The site to be covered on this DUF2283 domain-containing protein, from the TACK group, is a broad hydrophobic surface built from strands and a helical stretch, bordered by lysine and arginine. A binder has to fit nonpolar side chains against that surface while accommodating the charges around it.

Target sequence: MKVELDLERDILHIKIGDAAAKGLIKMSEDLYFEVDEGGGIVGIQLRNAKRHIVEGVAHRIKKLVEESDAIDEDKER

The starting design is a 90-residue minibinder with four helices: SSEEERMEKELIRLVKKGDPDGAIEVAPEYAIFMFENILKTGKVEDPENAKNFIKFFEEILEEGELDEEDREALEKAVKIAKKILKEAES

Modelled complex:
Amino acid sequence: MKVELDLERDILHIKIGDAAAKGLIKMSEDLYFEVDEGGGIVGIQLRNAKRHIVEGVAHRIKKLVEESDAIDEDKER
Amino acid sequence: SSEEERMEKELIRLVKKGDPDGAIEVAPEYAIFMFENILKTGKVEDPENAKNFIKFFEEILEEGELDEEDREALEKAVKIAKKILKEAES
């Protein structure tokens, strides 16, 4: 699985398989599934990636920083 | 890492199930996890992709969309990631 970010188009692209994408299926407003020739799902494209990531990143990174500070304090005793 | 494997399995499960709401929730978390893994390990497997994430977060910081606490946390994370990327580039 590979995570790619298309800054120009504001798309979070996640590759699930190695097969080439032949088409896109719109699943919702921002979410598309990539499909191969056999109709197998080989990836996803999440549009408006900044909005989705901002909502998740603030919470998750804040938690990571707090945990890192606690670990660093323990090591520095 | 087991957390990475768990997120991969969950995302694949949601995608195969055809659950767009679940996939929208998990996909950003997986992307954030890959960025956080750079901070935790100090290793960069894909420097070009790491550059894209750093620039992406810098643009978010410039636009002022985050609360002060969230902004401070993201600024710290970006600073660390830039240092790691600089050391990893040839």

All structures and binding outcomes described here come from computation, and none from measurement. Each candidate is made from, and compared with, the working design, meaning the best one so far.

The first candidate changes phenylalanine 56 to leucine in helix 3, and predicted binding is stronger. Leucine keeps the ring's contacts with target Leu5, Leu7, Lys50 and Ile53, giving up only Ala49, while binder Asn52 now packs against Leu5. The smaller side chain may let the helix settle more closely onto the target's strand. This becomes the working design.

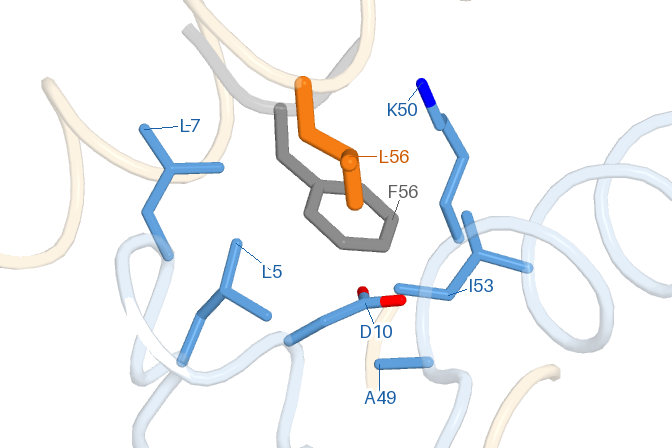
Phenylalanine 56 (gray) to leucine (orange), with target residues in blue, including Leu5, Leu7, Lys50 and Ile53. Each close-up shows one of several predicted models, with close polar atoms joined by dashes; only those that persist from model to model count as bonds in the text.

Swapping alanine 27 to tryptophan in helix 2 is expected to reduce affinity greatly. Alanine only grazes target Leu12, Ile14 and Ile44, and with tryptophan the complex cannot be modelled with confidence. The gap is probably too small for an indole ring, and alanine stays.

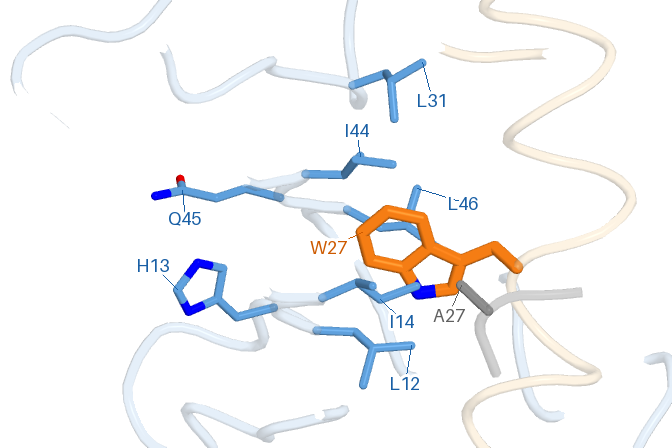
Alanine 27 to tryptophan, with target Leu12, Ile14, Ile44 and Leu46.

The next candidate combines alanine 27 to leucine, leucine 56 to isoleucine, isoleucine 60 to proline and leucine 74 to methionine. It underperforms in silico and is dropped. Binder Leu27 reaches target Ile14, Ile44 and Leu46, and Met74 reaches Ile61, but in helix 3 Ile56 loses target Ile53 and Pro60 loses Lys50. Proline also removes a backbone hydrogen bond within a helix, making it a plausible culprit, though no swap is tested separately.

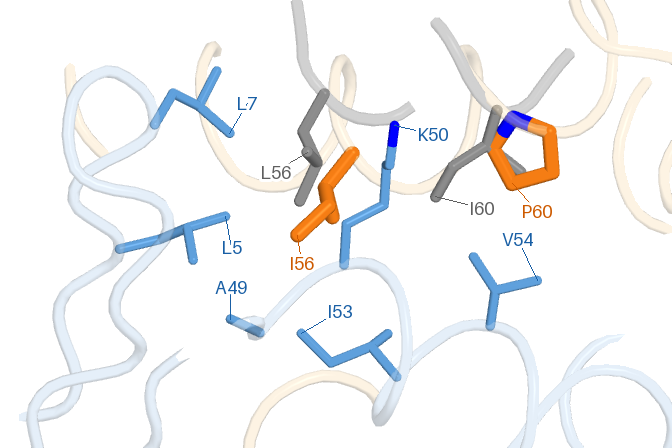
Leucine 56 to isoleucine and isoleucine 60 to proline, with target Leu5, Leu7, Lys50, Ile53 and Val54.

With isoleucine 24 to methionine in helix 2, predicted binding is essentially unchanged. The side chain stays on target Leu31 and trades His52 for Leu46, apparently an even exchange. Isoleucine is retained.

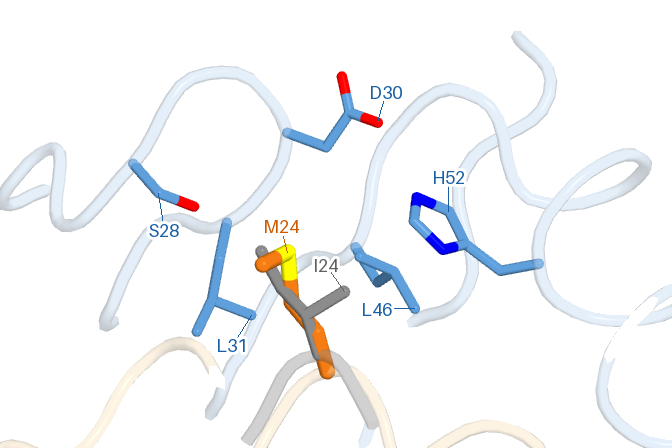
Isoleucine 24 to methionine, with target Leu31, Leu46 and His52.

Together, glutamate 29 to leucine, asparagine 49 to histidine, phenylalanine 53 to arginine and glutamate 69 to valine are predicted to be very harmful. In helix 3, Asn49 hydrogen-bonds to the backbone of target Val3 and Leu5, whereas histidine holds no lasting contact. Binder Arg53 loses target Leu5 and brings a charge to a nonpolar patch, and binder Asn52 also lets go of Leu5. Leu29 gains packing on target Arg60, and position 69 has no steady partner in either form. Loosening of the strand edge is a likely explanation, although the blame cannot be divided. None is kept.

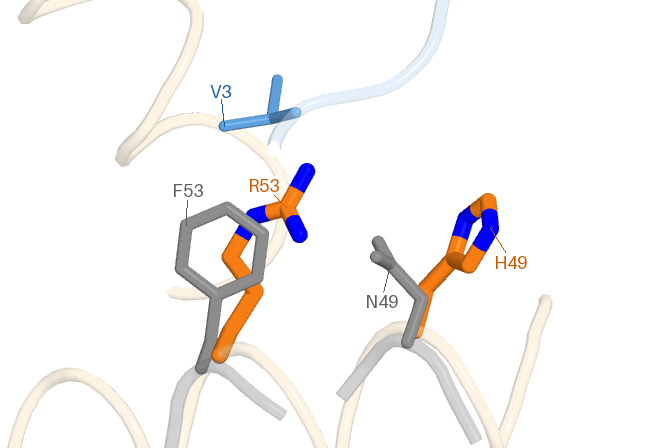
Asparagine 49 to histidine and phenylalanine 53 to arginine near target Val3, with the old binder overlaid on the new pose.

In helix 1, isoleucine 12 to methionine is predicted to be harmless but no improvement. Both hydrophobic side chains lie against target Met1 and Ile16, so the working design stands.

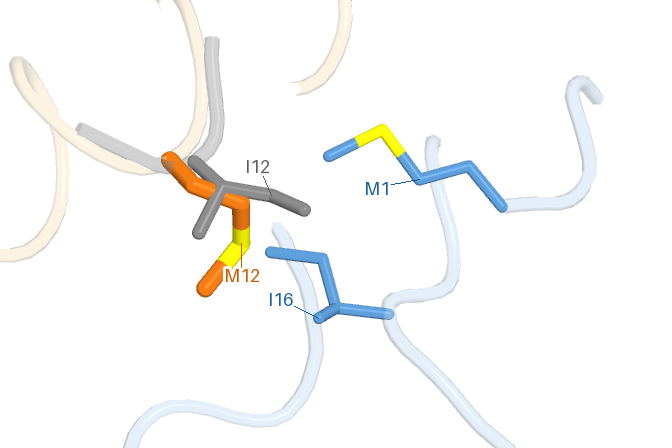
Isoleucine 12 to methionine, with target Met1 and Ile16.

Changing phenylalanine 33 to asparagine in helix 2 leaves expected affinity about level. The ring rests on target Arg60, which asparagine only brushes, and binder Ile32 loses target Ile53. These contacts appear dispensable here, but the swap is not adopted.

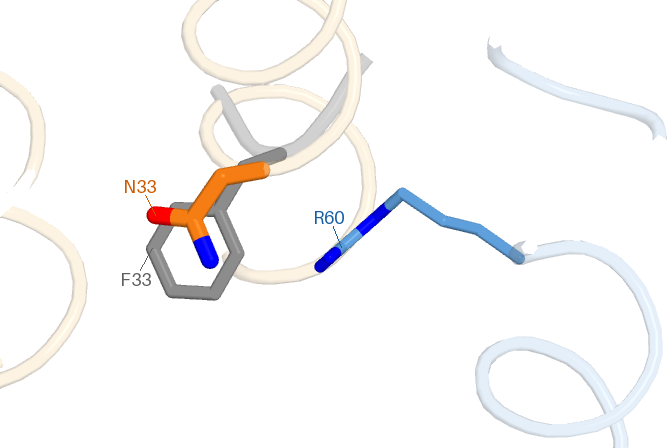
Phenylalanine 33 to asparagine, beside target Arg60.

Lysine 83 to phenylalanine, in helix 4, makes little difference in silico and is set aside. Neither residue touches the target consistently, so the added hydrophobic surface has no partner.

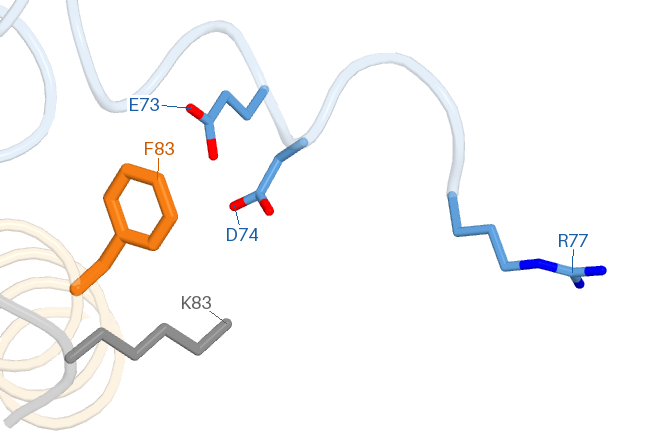
Lysine 83 to phenylalanine, with target Glu73, Asp74 and Arg77.

Swapping lysine 40 to arginine in helix 2 is expected to enhance affinity. Lysine has no lasting contact in the working design, while arginine packs on target Leu64. Binder Tyr30 also gains target Ile14, and binder Lys76 forms a salt bridge with target Asp69. The added packing may outweigh the repulsion from placing arginine near target Arg60. The swap is carried forward.

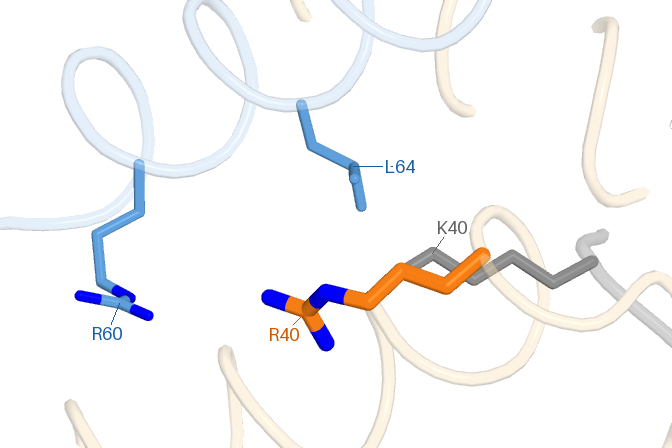
Lysine 40 to arginine, with target Arg60 and Leu64.

Predicted binding holds steady with alanine 73 to asparagine in helix 4. Either residue packs on target Lys62, and the amide finds no additional partner. It is not taken up.

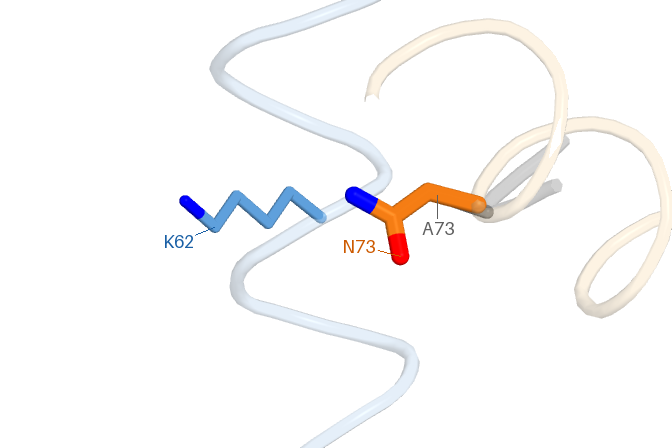
Alanine 73 to asparagine, beside target Lys62.

A candidate with proline 28 to phenylalanine in helix 2 performs about as well as the working design in silico. The ring keeps proline's contacts with target Leu46, His52 and Ile53 and adds Leu12 and Ala49. However, binder Val15 loses target Ile16 and binder Pro20 loses Met27, while the salt bridge to target Arg60 passes from binder Glu3 to Glu29. Local gains may be offset by these shifts, and proline remains for now.

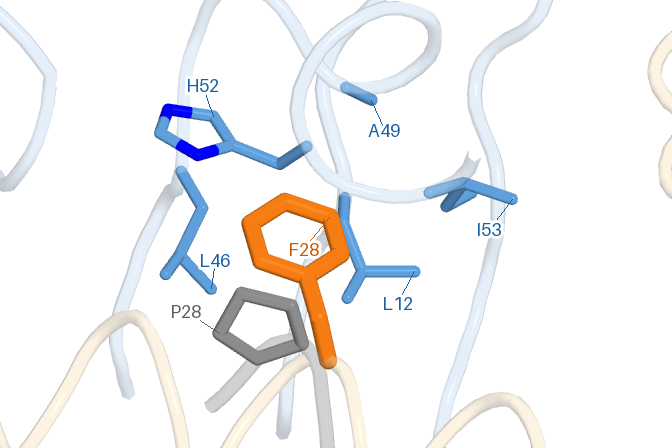
Proline 28 to phenylalanine, with target Leu12, Leu46, Ala49, His52 and Ile53.

Combining proline 28 to serine, tyrosine 30 to isoleucine, asparagine 49 to glutamine and alanine 73 to aspartate outperforms the working design in silico. Ser28 keeps only target Ile53, and Ile30 covers target Met1, Val3 and Ile14 as tyrosine does. Gln49 retains the hydrogen bond to the target backbone at Leu5 but not at Val3. Asp73 packs on target Lys62, where its opposite charge could help. Helix 1 also rearranges, with Glu4, Glu8 and Val15 gaining target Met1, Ile16 and Met27, respectively, as other contacts lapse. No single swap can be credited, and all four enter the working design.

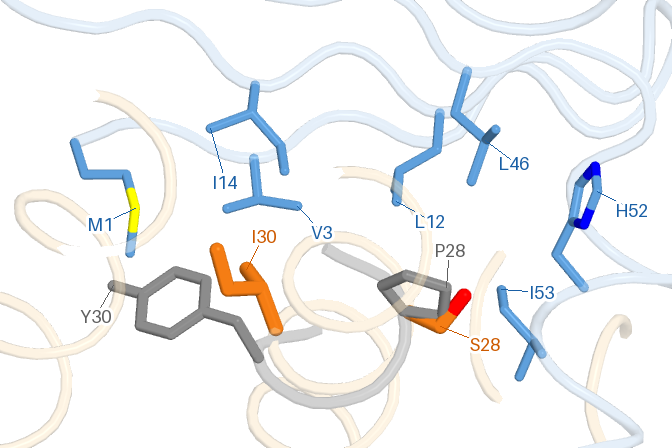
Tyrosine 30 to isoleucine and proline 28 to serine, with target Met1, Val3, Ile14, Leu46, His52 and Ile53.

Isoleucine 80 to lysine, in helix 4, is predicted to be neutral. Where isoleucine has no steady partner, lysine forms a hydrogen bond to target Ser68 and a salt bridge with Asp69. Such peripheral polar pairs compete with water, which may explain why they add so little. The swap is left out.

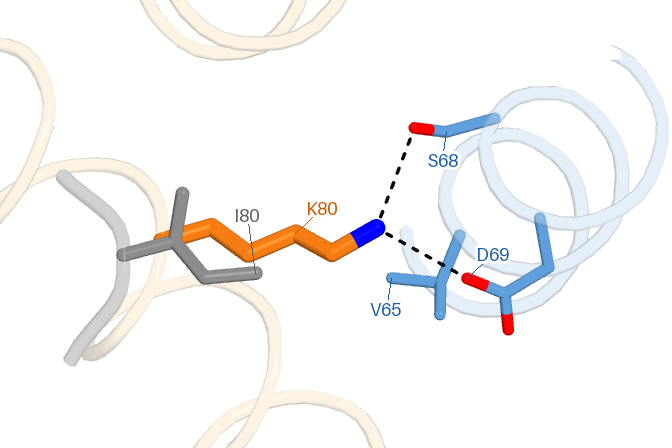
Isoleucine 80 to lysine, with target Val65, Ser68 and Asp69.

For glutamate 4 to aspartate, isoleucine 12 to arginine, phenylalanine 53 to leucine and glutamate 59 to valine together, predicted binding is weaker. Asp4 stays on target Met1, and Arg12 adds packing and a backbone hydrogen bond at target Ile41. In helix 3, however, Leu53 fails to hold the ring's contacts with target Leu5 and Leu12, and Val59 replaces a salt bridge to target Lys50 with packing alone. Either loss could contribute, and the set is discarded.

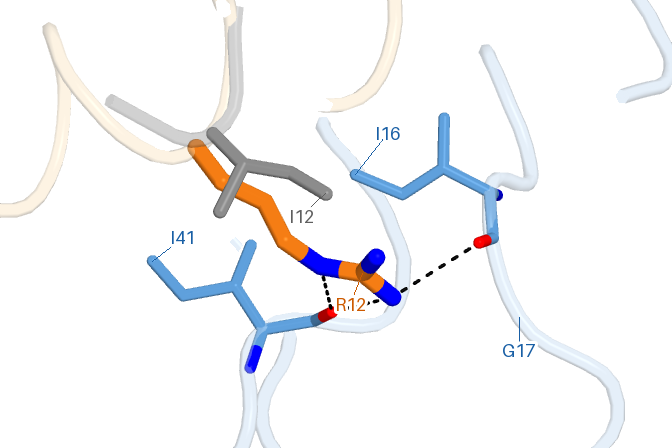
Isoleucine 12 to arginine, with target Ile16, Gly17 and Ile41.

Isoleucine 60 to phenylalanine in helix 3 has no clear effect on expected affinity. The ring keeps target Val54 but loses Lys50. Elsewhere, target Glu67 pairs with binder Arg40 yet also approaches the like-charged binder Glu36, and target Ile53 exchanges partners. These changes seem to cancel, so isoleucine stays.

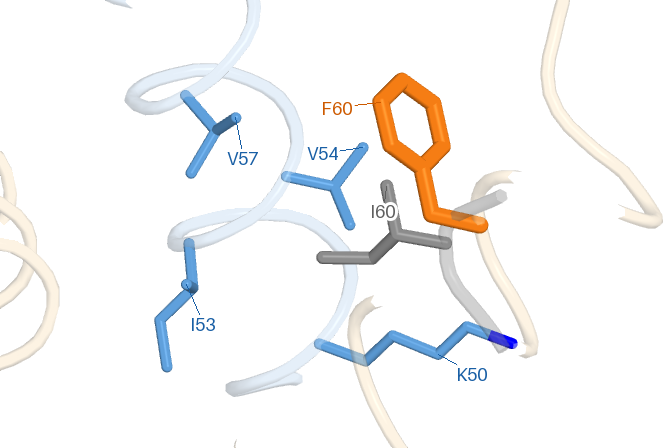
Isoleucine 60 to phenylalanine, with target Lys50, Ile53, Val54 and Val57.

On its own, phenylalanine 53 to alanine is predicted to be harmful and is rejected. A methyl group cannot span the distance to target Leu5 and Leu12, and binder Ile30 also loses target Val3. The earlier arginine and leucine candidates likewise lose Leu5 at this position, so the ring's size and nonpolar surface both appear to matter.

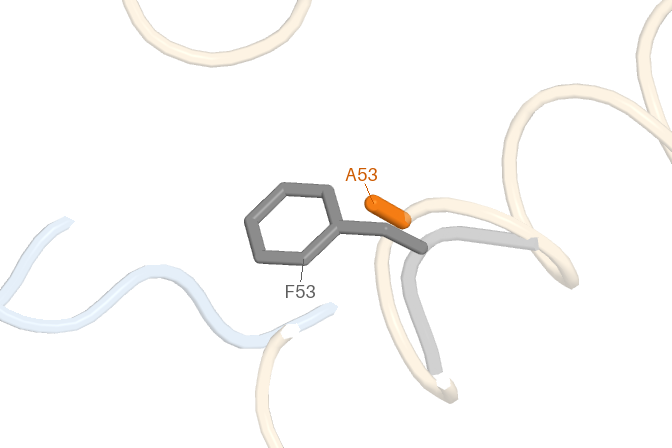
Phenylalanine 53 to alanine, with the old binder overlaid on the new pose and no target residue near enough to show.

Another candidate carries valine 15 to tyrosine, methionine 34 to tyrosine, lysine 55 to leucine and leucine 56 to lysine. Its predicted binding is far weaker, and it goes no further. Tyr15 adds target Ile25, and Tyr34 and Lys56 hydrogen-bond to the target backbone at Met1 and Leu5, respectively. Against this, Leu55 loses target Leu7, Lys56 loses target Lys50, and helix 1 loses packing on target Ile14, Ile16 and Ile41. A bulky Tyr15 may displace that helix, and a charge at 56 may suit its leucine neighbors poorly, but neither effect is isolated.

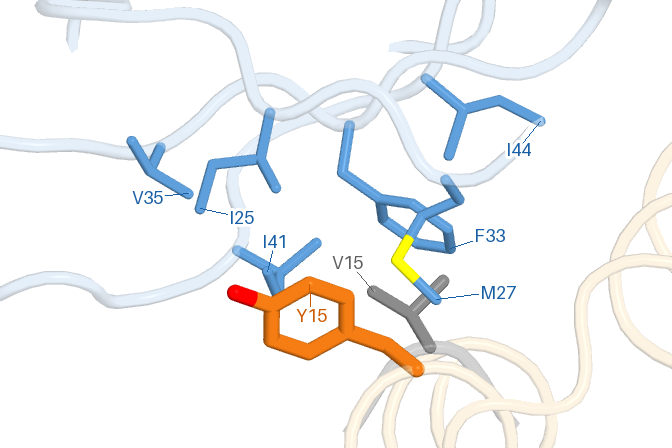
Valine 15 to tyrosine, with target Ile25, Met27, Phe33 and Ile41.

Changing leucine 11 to glycine in helix 1 is expected to reduce affinity. Leucine packs on target Ile14 and Ile44, whereas glycine scarcely reaches Ile44. The swap probably leaves a cavity and makes the helix less stable, which a new contact between binder Ala27 and target Leu46 does not offset. Leucine is retained.

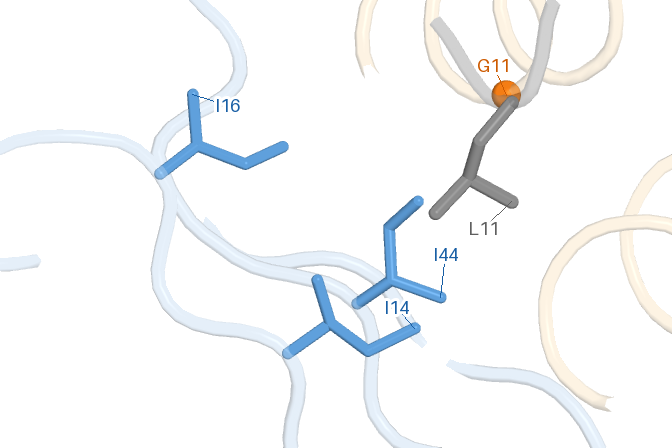
Leucine 11 to glycine, with target Ile14, Ile16 and Ile44.

The best design overall carries Ser28, Ile30, Arg40, Gln49, Leu56 and Asp73. It far outperforms the starting design in silico, and its interface is modelled with confidence.

Final sequence: SSEEERMEKELIRLVKKGDPDGAIEVASEIAIFMFENILRTGKVEDPEQAKNFIKLFEEILEEGELDEEDREDLEKAVKIAKKILKEAES

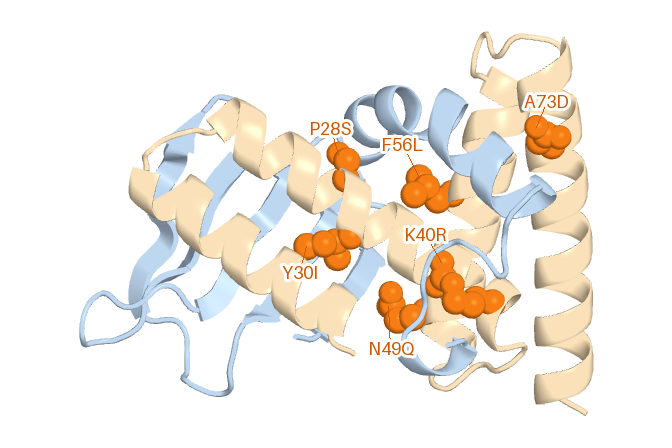
The final complex, with the target pale blue, the binder pale orange and side chains that differ from the start as orange spheres.

The predictions favor well-fitted hydrophobic side chains against the target's strands. Single swaps give the clearest support to binder Leu11 on target Ile14 and Ile44, Phe53 on Leu5 and Leu12, Leu56 on Leu5, Leu7 and Lys50, and a residue as small as alanine, rather than tryptophan, at 27. In the final model, binder Val15, Ile30, Ile32 and Phe57 extend this nonpolar surface, while the amides of Gln49 and Asn52 hydrogen-bond to the target backbone at Leu5.

Around the rim, the favored design answers the target's positive charges with acids: binder Glu36 for Arg60, Glu59 and Glu63 for Lys50, and Glu69 and Asp73 for Lys62. Arginine is preferred to lysine at binder position 40, although its contact with target Leu64 does not persist in the final model. Positions 12, 24, 28, 33, 60, 73, 80 and 83 each tolerate a single swap with little predicted change. The predictions argue against shrinking the side chains at 11 or 53 and against crowding 27. Less directly, from combined swaps, they disfavor proline within helix 3, positive charge at 53 or 56, and loss of the hydrogen bonds along the target's strand edge.